# Side-chain replacements in a nanobody against a DUF5655 protein

The target was a DUF5655 domain-containing protein from Bacillota.

Target sequence: MALTRESFREEISKSSTFSNIFNKCSPDLQELLINLAVELSPYSCNEEGYVKNMTETSVRFEKPYLTGRKRQNYCMLTLRPKQKYIIVDVRTDGRPISSEILIPKNLGNRYNGGFEWHCFIIEDEREIEEAVRLVSKFYKG

Starting nanobody, numbered sequentially along the chain: QLQLVESGGGLVQAGGSMRLSCAASRNVNRDMVGWHRQAPGKQRELVAKIRYEWINYADSVKGRFTISRDNTKNTVYLQMNSLKVEDTAVYYCAAYVTSEKRWYWGQGTQVTVSS

In silico complex, binder last:
Amino acid sequence: MALTRESFREEISKSSTFSNIFNKCSPDLQELLINLAVELSPYSCNEEGYVKNMTETSVRFEKPYLTGRKRQNYCMLTLRPKQKYIIVDVRTDGRPISSEILIPKNLGNRYNGGFEWHCFIIEDEREIEEAVRLVSKFYKG
Amino acid sequence: QLQLVESGGGLVQAGGSMRLSCAASRNVNRDMVGWHRQAPGKQRELVAKIRYEWINYADSVKGRFTISRDNTKNTVYLQMNSLKVEDTAVYYCAAYVTSEKRWYWGQGTQVTVSS
């Protein structure tokens, strides 16, 4: 089932913890998250949908693990209401990541698997296209 | 519009140090600001860039150069240590302003490293 603005808003409303931080965000930051998540949805693949879960601050996206039926976190969007931007984490597994207009930061090994991740921020709708370009490279593989 | 003015360039011997300054006409903390350089006959290349606390360096300068910012002076610095002859170039301050989808460039400052 494809992610739409309406279905993503419904997913947010179902999460009492994530709704708390989402509702603290400015309207512009709320729209930035929604539009980014919708644009990322073609690069979130599992049989149940496109969003793994929502935490107190973050939305997690998965990609399929082809063996063992395990799903893998590969992208996480974290709201920063005070700073008015979104932190985008992407699992890179040592592959290069670069951008002319965004600044990826190497997080090193993160989460349970100890895999290499990078992060960057976006604060403006005009950065969504580049953010999706960076993240989508890591969906395959 | 955003204005960027570089200063601090000049002649330095190999192994020496030099600090470049880029004075911006407004606060640029949220903008992606960086240093680029162009040697004679070469294409312009990124040296270092900064946005908020996020920083990247070109591999060729990592460990020798440090980019920093003083938001009270609207100034971005490039501290260049252990200079090599191949660091000789015109160094440009540049900023990408996301809301305009536009690059702004300074006039450049010559750095010459002699052996």

All structures and outcomes here came from computed predictions of the interface, not from measurements.

## R51→H + I55→V + T98→H

In the starting nanobody, R51 formed salt bridges with target E123 and E127 and lay against target I103, which its CDR2 neighbour I55 only grazed. T98 in CDR3 touched target D124 and hydrogen-bonded to target E127. The three replacements were expected to weaken the complex greatly.

No reliable binding pose emerged, so the starting sequence remained the working design. Removing a positive charge beside two glutamates was a plausible cause, although it was not tested separately.

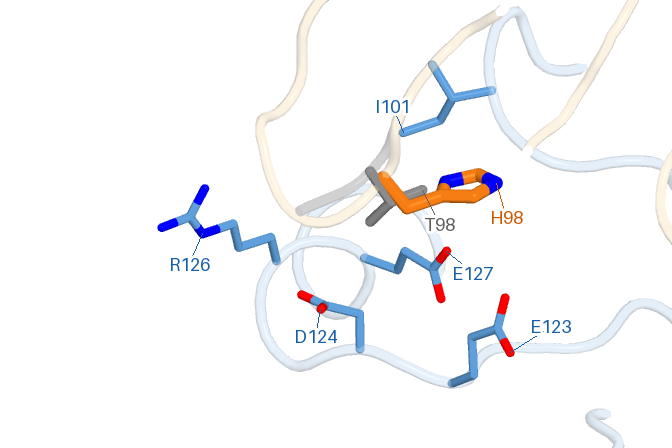
T98→H near target D124, R126 and E127, with the old side chain gray, the new one orange and target residues blue. Only one of the repeated predictions is pictured each time, with dashes for its possible hydrogen bonds; the text follows the consensus of the predictions, so the two can differ.

## Y96→M + S99→Q

This candidate altered CDR3, where Y96 rested on target I101 and the backbone of S99 hydrogen-bonded to target R126. Predicted binding was sharply diminished.

The nanobody could not be placed with confidence. A backbone bond does not require a particular side chain, so suspicion fell more on the lost aromatic ring.

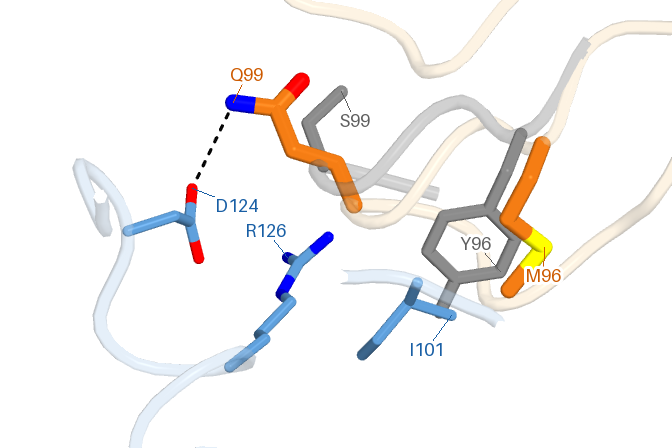
S99→Q and Y96→M beside target I101, D124 and R126.

## W54→Y + K101→R

W54 in CDR2 covered target I103, K105, C119 and I121, while K101 in CDR3 leaned on target R126. For this variant, the interface was predicted to bind better, and it became the working design.

Y54 and R101 kept the same partners, so the contacts did not explain the gain. Tyrosine may have fitted the largely nonpolar patch more comfortably than tryptophan, but either replacement could have been responsible.

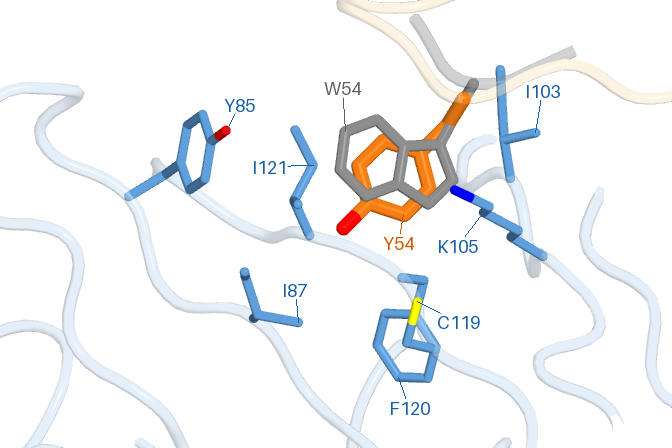
W54→Y among target I103, K105, C119 and I121.

## N56→T + Y96→D

N56 in CDR2 touched target I103 and hydrogen-bonded to the backbone of target P104, and Y96 lay on target I101. Following the two replacements, modelled binding was greatly reduced.

No dependable pose was found. Aspartate probably made a poor neighbour for isoleucine, because a charged group pays to shed its water and a hydrocarbon offers no compensating bond.

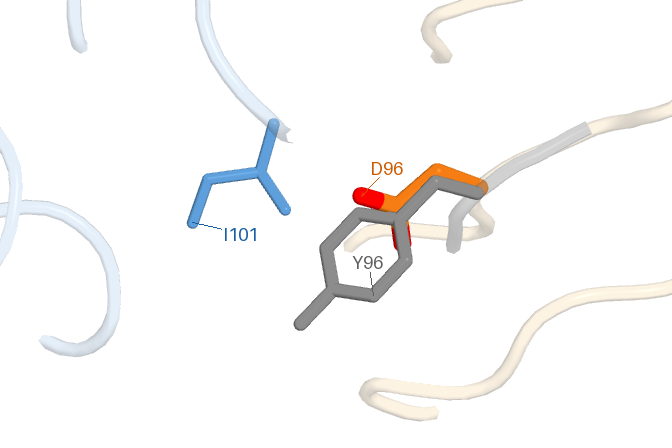
Y96→D beside target I101, with the variant laid onto the earlier design's pose.

## Y52→H + S99→A + W103→F

Y52 in CDR2 contacted target Y85, I121 and E123, hydrogen-bonding to the glutamate. In CDR3, S99 bonded through its backbone to target R126, and W103 just brushed target E100. These replacements were expected to strengthen the complex, and all three entered the working design.

H52 kept the hydrogen bond and the packing against target Y85 and I121, A99 kept the backbone bond, and F103 now rested on target I101. Elsewhere, binder R30 gained a hydrogen bond to the backbone of target Q83, while binder M32 and R51 lost contact with target E100 and I103, respectively. Better cover of target I101 may have helped, though no single replacement could be credited.

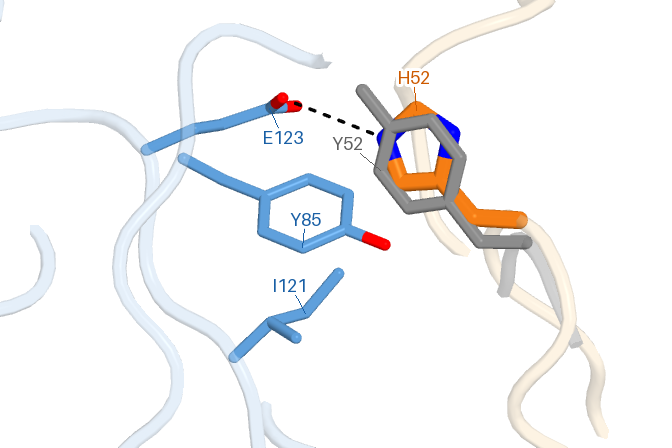
Y52→H beside target Y85, I121 and E123.

## M32→E

Here the replacement fell on M32 in CDR1, which lay against target I101 and I103. Predicted binding was severely diminished by it.

The candidate had no trustworthy pose. The likely reason was the cost of placing a negative charge against two isoleucines, possibly compounded by repulsion from target E100.

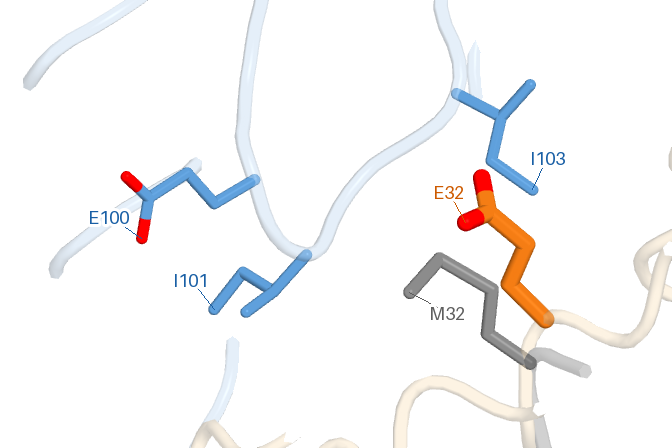
M32→E near target E100, I101 and I103.

## Y54→L + N56→M + T98→N

In the working design, Y54 contacted target I103, K105, C119, F120 and I121. Binder N56 bonded to the backbone of target P104, and T98 to target E127. For this variant, the interface was computed to bind far worse.

L54 no longer reached target C119, and M56 lost the hydrogen bond and only skimmed target I103. N98 preserved threonine's contacts. Leucine may have covered the target's strands less well than a flat ring, but the three effects could not be separated.

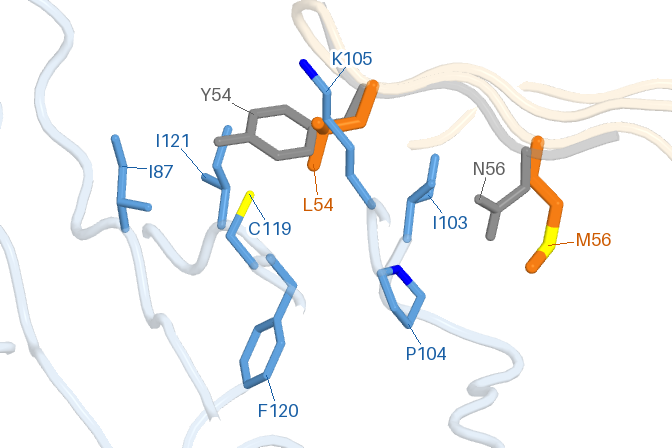
Y54→L and N56→M against target I103, P104, K105, C119, F120 and I121.

## Y54→T + N56→D

Y54 spanned the strands carrying target I103 and I121, with N56 alongside at target I103 and P104. Following their replacement, predicted binding was much reduced.

No convincing complex was obtained. Threonine was probably too short to substitute for the ring, and aspartate lacked the amide needed to donate a hydrogen bond to a backbone carbonyl.

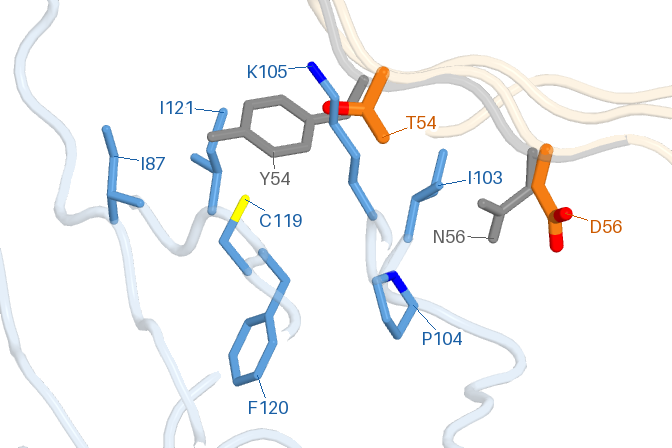
Y54→T and N56→D near target I103, P104, K105, C119 and I121.

## K49→R + R51→N + Y96→N

K49 in CDR2 hydrogen-bonded to the backbone of target S99 and L102 and touched target I103. Binder R51 paired with target E123 and E127, and Y96 covered target I101. This combination was expected to weaken the complex substantially.

Its pose was uncertain. Asparagine could supply neither salt bridges nor a broad nonpolar face, and arginine may have been too bulky for the lysine site. Any of these could have contributed.

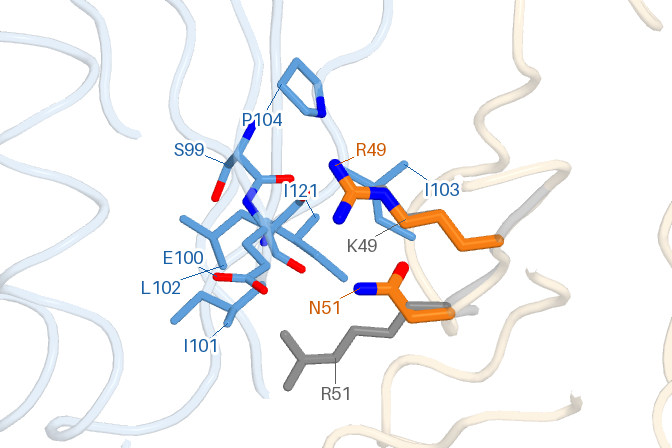
K49→R and R51→N near target S99, L102, I103 and I121, with the variant superimposed on the earlier design's pose.

## N56→E

Here N56, which touched target I103 and bonded to the backbone of target P104, was replaced alone. Predicted binding was essentially unaffected, and the working design kept asparagine.

E56 lost the hydrogen bond and made only glancing contact with target I103. The bond therefore appeared dispensable, which hinted that the earlier losses involving position 56 owed more to the accompanying replacements.

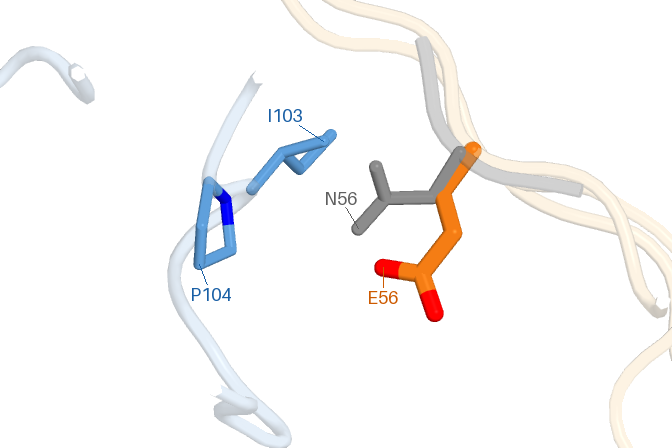
N56→E beside target I103 and P104.

## R51→N + Y96→I

R51 supplied salt bridges to target E123 and E127, while Y96 sat against target I101. For the doubly replaced variant, the modelled interface bound far worse.

No pose could be assigned reliably. Keeping position 96 hydrophobic was not enough in this pairing, suggesting that the arginine's charge, the tyrosine's shape or both mattered.

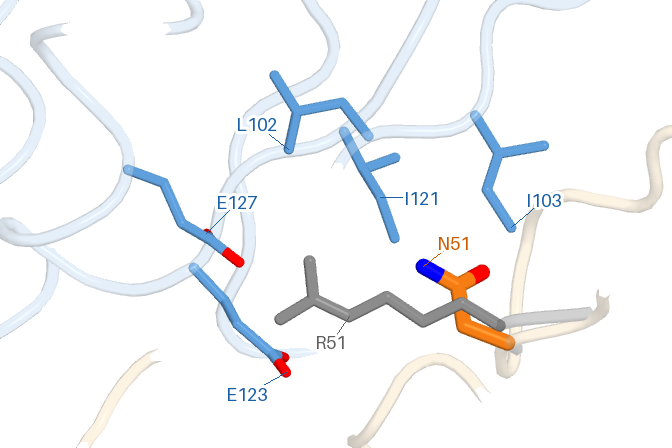
R51→N near target I121, E123 and E127, with the variant placed in the earlier design's pose.

## M32→N + A99→Y + R101→Q

M32 contacted target I101 and I103, while A99 and R101 both met target R126, the former through a backbone hydrogen bond. Following these replacements, computed binding was about the same, and none was carried forward.

N32 hydrogen-bonded to the backbone of target E100 and I101 and still touched target I103, with which binder R51 regained contact. Y99 and Q101 both lay against target R126, without the backbone bond. New polar bonds may have offset lost packing at position 32, which would explain why a neutral amide was tolerated where glutamate was not.

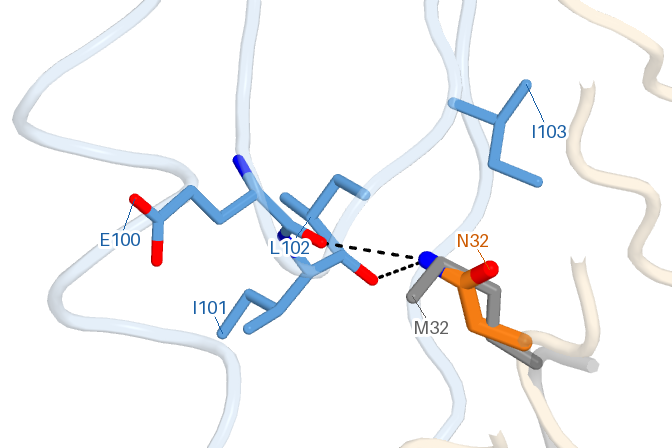
M32→N beside target E100, I101, L102 and I103.

## R30→Y + M32→W + K49→S

R30 in CDR1 formed a salt bridge with target E123 and bonded to the backbone of target Q83. Binder M32 met target I101 and I103, and K49 held the backbone of target S99 and L102. Replacing all three was expected to weaken the complex greatly.

The prediction gave no credible placement. Loss of the two basic side chains' polar bonds, crowding by tryptophan, or both could have been to blame.

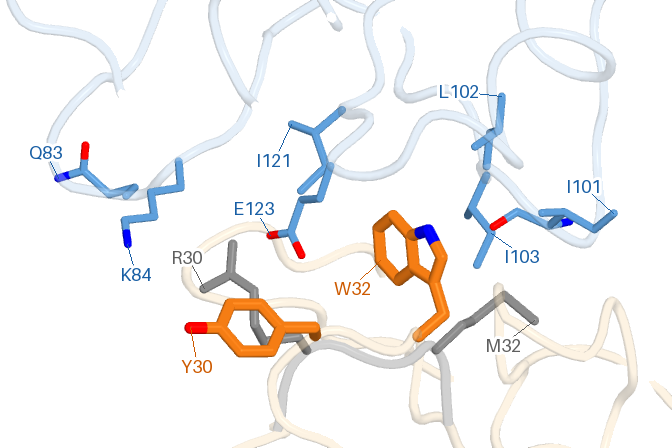
R30→Y and M32→W near target Q83, I101, I103 and E123.

## K49→I

This candidate changed only K49, with its hydrogen bonds to the backbone of target S99 and L102 and its contact with target I103. Modelled binding was strongly diminished.

I49 still touched target I103 but made neither bond. Binder R30 lost its bond to target Q83, and binder M32 and Y54 lost contact with target I101 and I103, respectively. A new salt bridge from binder E53 to target R80 did not compensate, nor did added packing by binder R51 and H52. The lysine's amino group thus seemed to anchor the target loop and help align the wider interface.

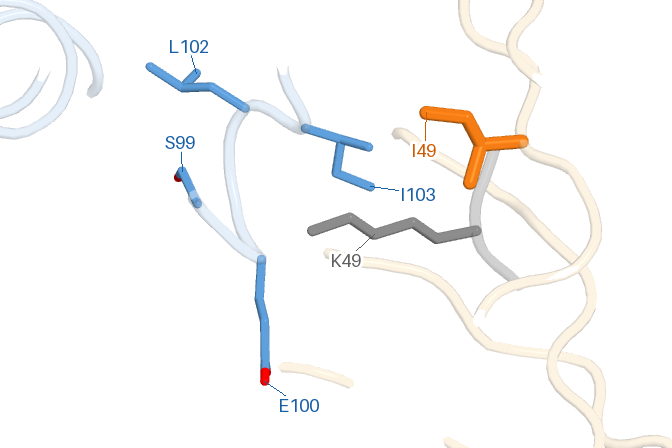
K49→I beside target S99, E100, L102 and I103.

## I50→F + Y96→F + A99→Y

I50 in CDR2 scarcely reached target I103, Y96 rested on target I101, and the A99 backbone bonded to target R126. For this variant, the interface was predicted to bind much worse.

No well-defined pose resulted. Because Y99 had been tolerated in another combination, the likelier causes were extra bulk at position 50 or the missing hydroxyl at 96. The contacts did not distinguish between them.

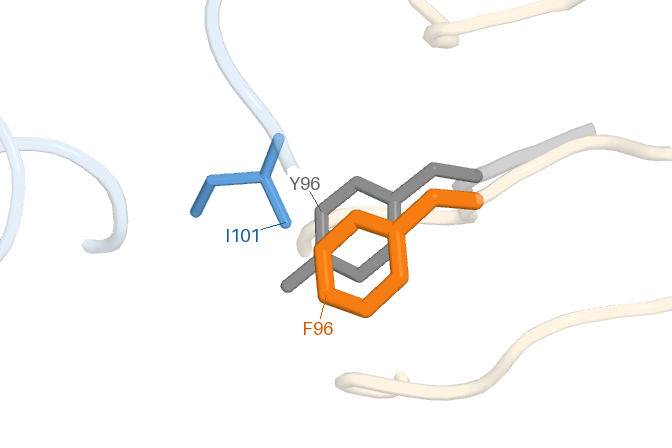
Y96→F beside target I101, with the variant overlaid on the earlier design's pose.

## H52→T

H52 lay against target Y85 and I121 and hydrogen-bonded to target E123. Following its replacement, predicted binding was sharply reduced.

The binding arrangement became uncertain. Tyrosine and histidine had each offered a ring for packing and a polar group within reach of the glutamate, and threonine was probably too short to do both.

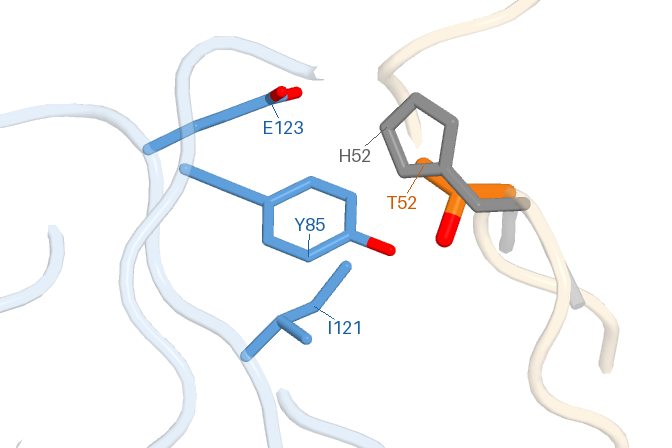
H52→T near target Y85, I121 and E123, with the variant set onto the earlier design's pose.

## T98→A

T98 contacted target D124 and E127 and hydrogen-bonded to the latter. The replacement was expected to strengthen the complex, and it entered the working design.

A98 kept both contacts without the hydrogen bond. A small methyl group may have fitted more easily at the start of the target helix, while the threonine bond may barely have repaid the cost of removing water. Consistently, the larger histidine and asparagine had appeared in poorer candidates, though never alone.

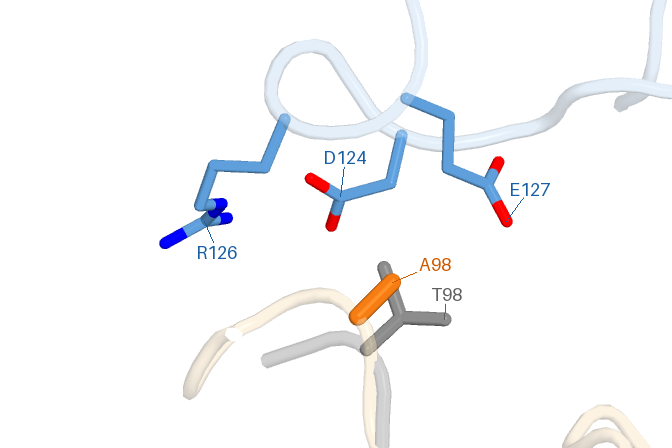
T98→A beside target D124, R126 and E127.

## W54→Y + K101→R + Y52→H + S99→A + W103→F + T98→A

The best design overall carried these six replacements. It was predicted to bind far better than the starting nanobody, and its interface was modelled with confidence.

Final sequence: QLQLVESGGGLVQAGGSMRLSCAASRNVNRDMVGWHRQAPGKQRELVAKIRHEYINYADSVKGRFTISRDNTKNTVYLQMNSLKVEDTAVYYCAAYVAAERRFYWGQGTQVTVSS

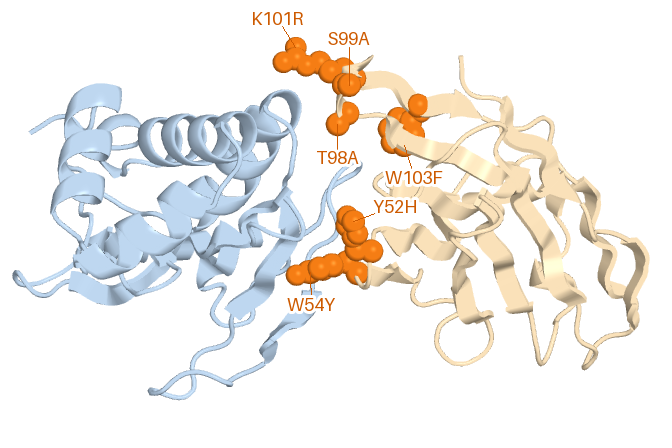
The whole final complex, with the target pale blue, the binder pale orange and side chains that differ from the start as orange spheres.

The predictions favored a binder that covered the target's nonpolar patch while satisfying the backbone and acidic groups around it. Single replacements gave the clearest evidence, supporting lysine at binder position 49 for the loop backbone, a hydrogen-bonding ring at 52, an uncharged residue such as methionine at 32, and a small alanine at 98.

Combined replacements suggested, less firmly, arginines at binder positions 30 and 51 for the acidic patch around target E123, tyrosine at 54 across the strands, and binder Y96 and F103 against target I101. Binder positions 56, 99 and 101 appeared more permissive. The changes to avoid were a negative charge at 32, a hydrocarbon in place of the lysine at 49, a short side chain at 52 and, probably, loss of the charge at 51, the ring at 54 or the tyrosine at 96.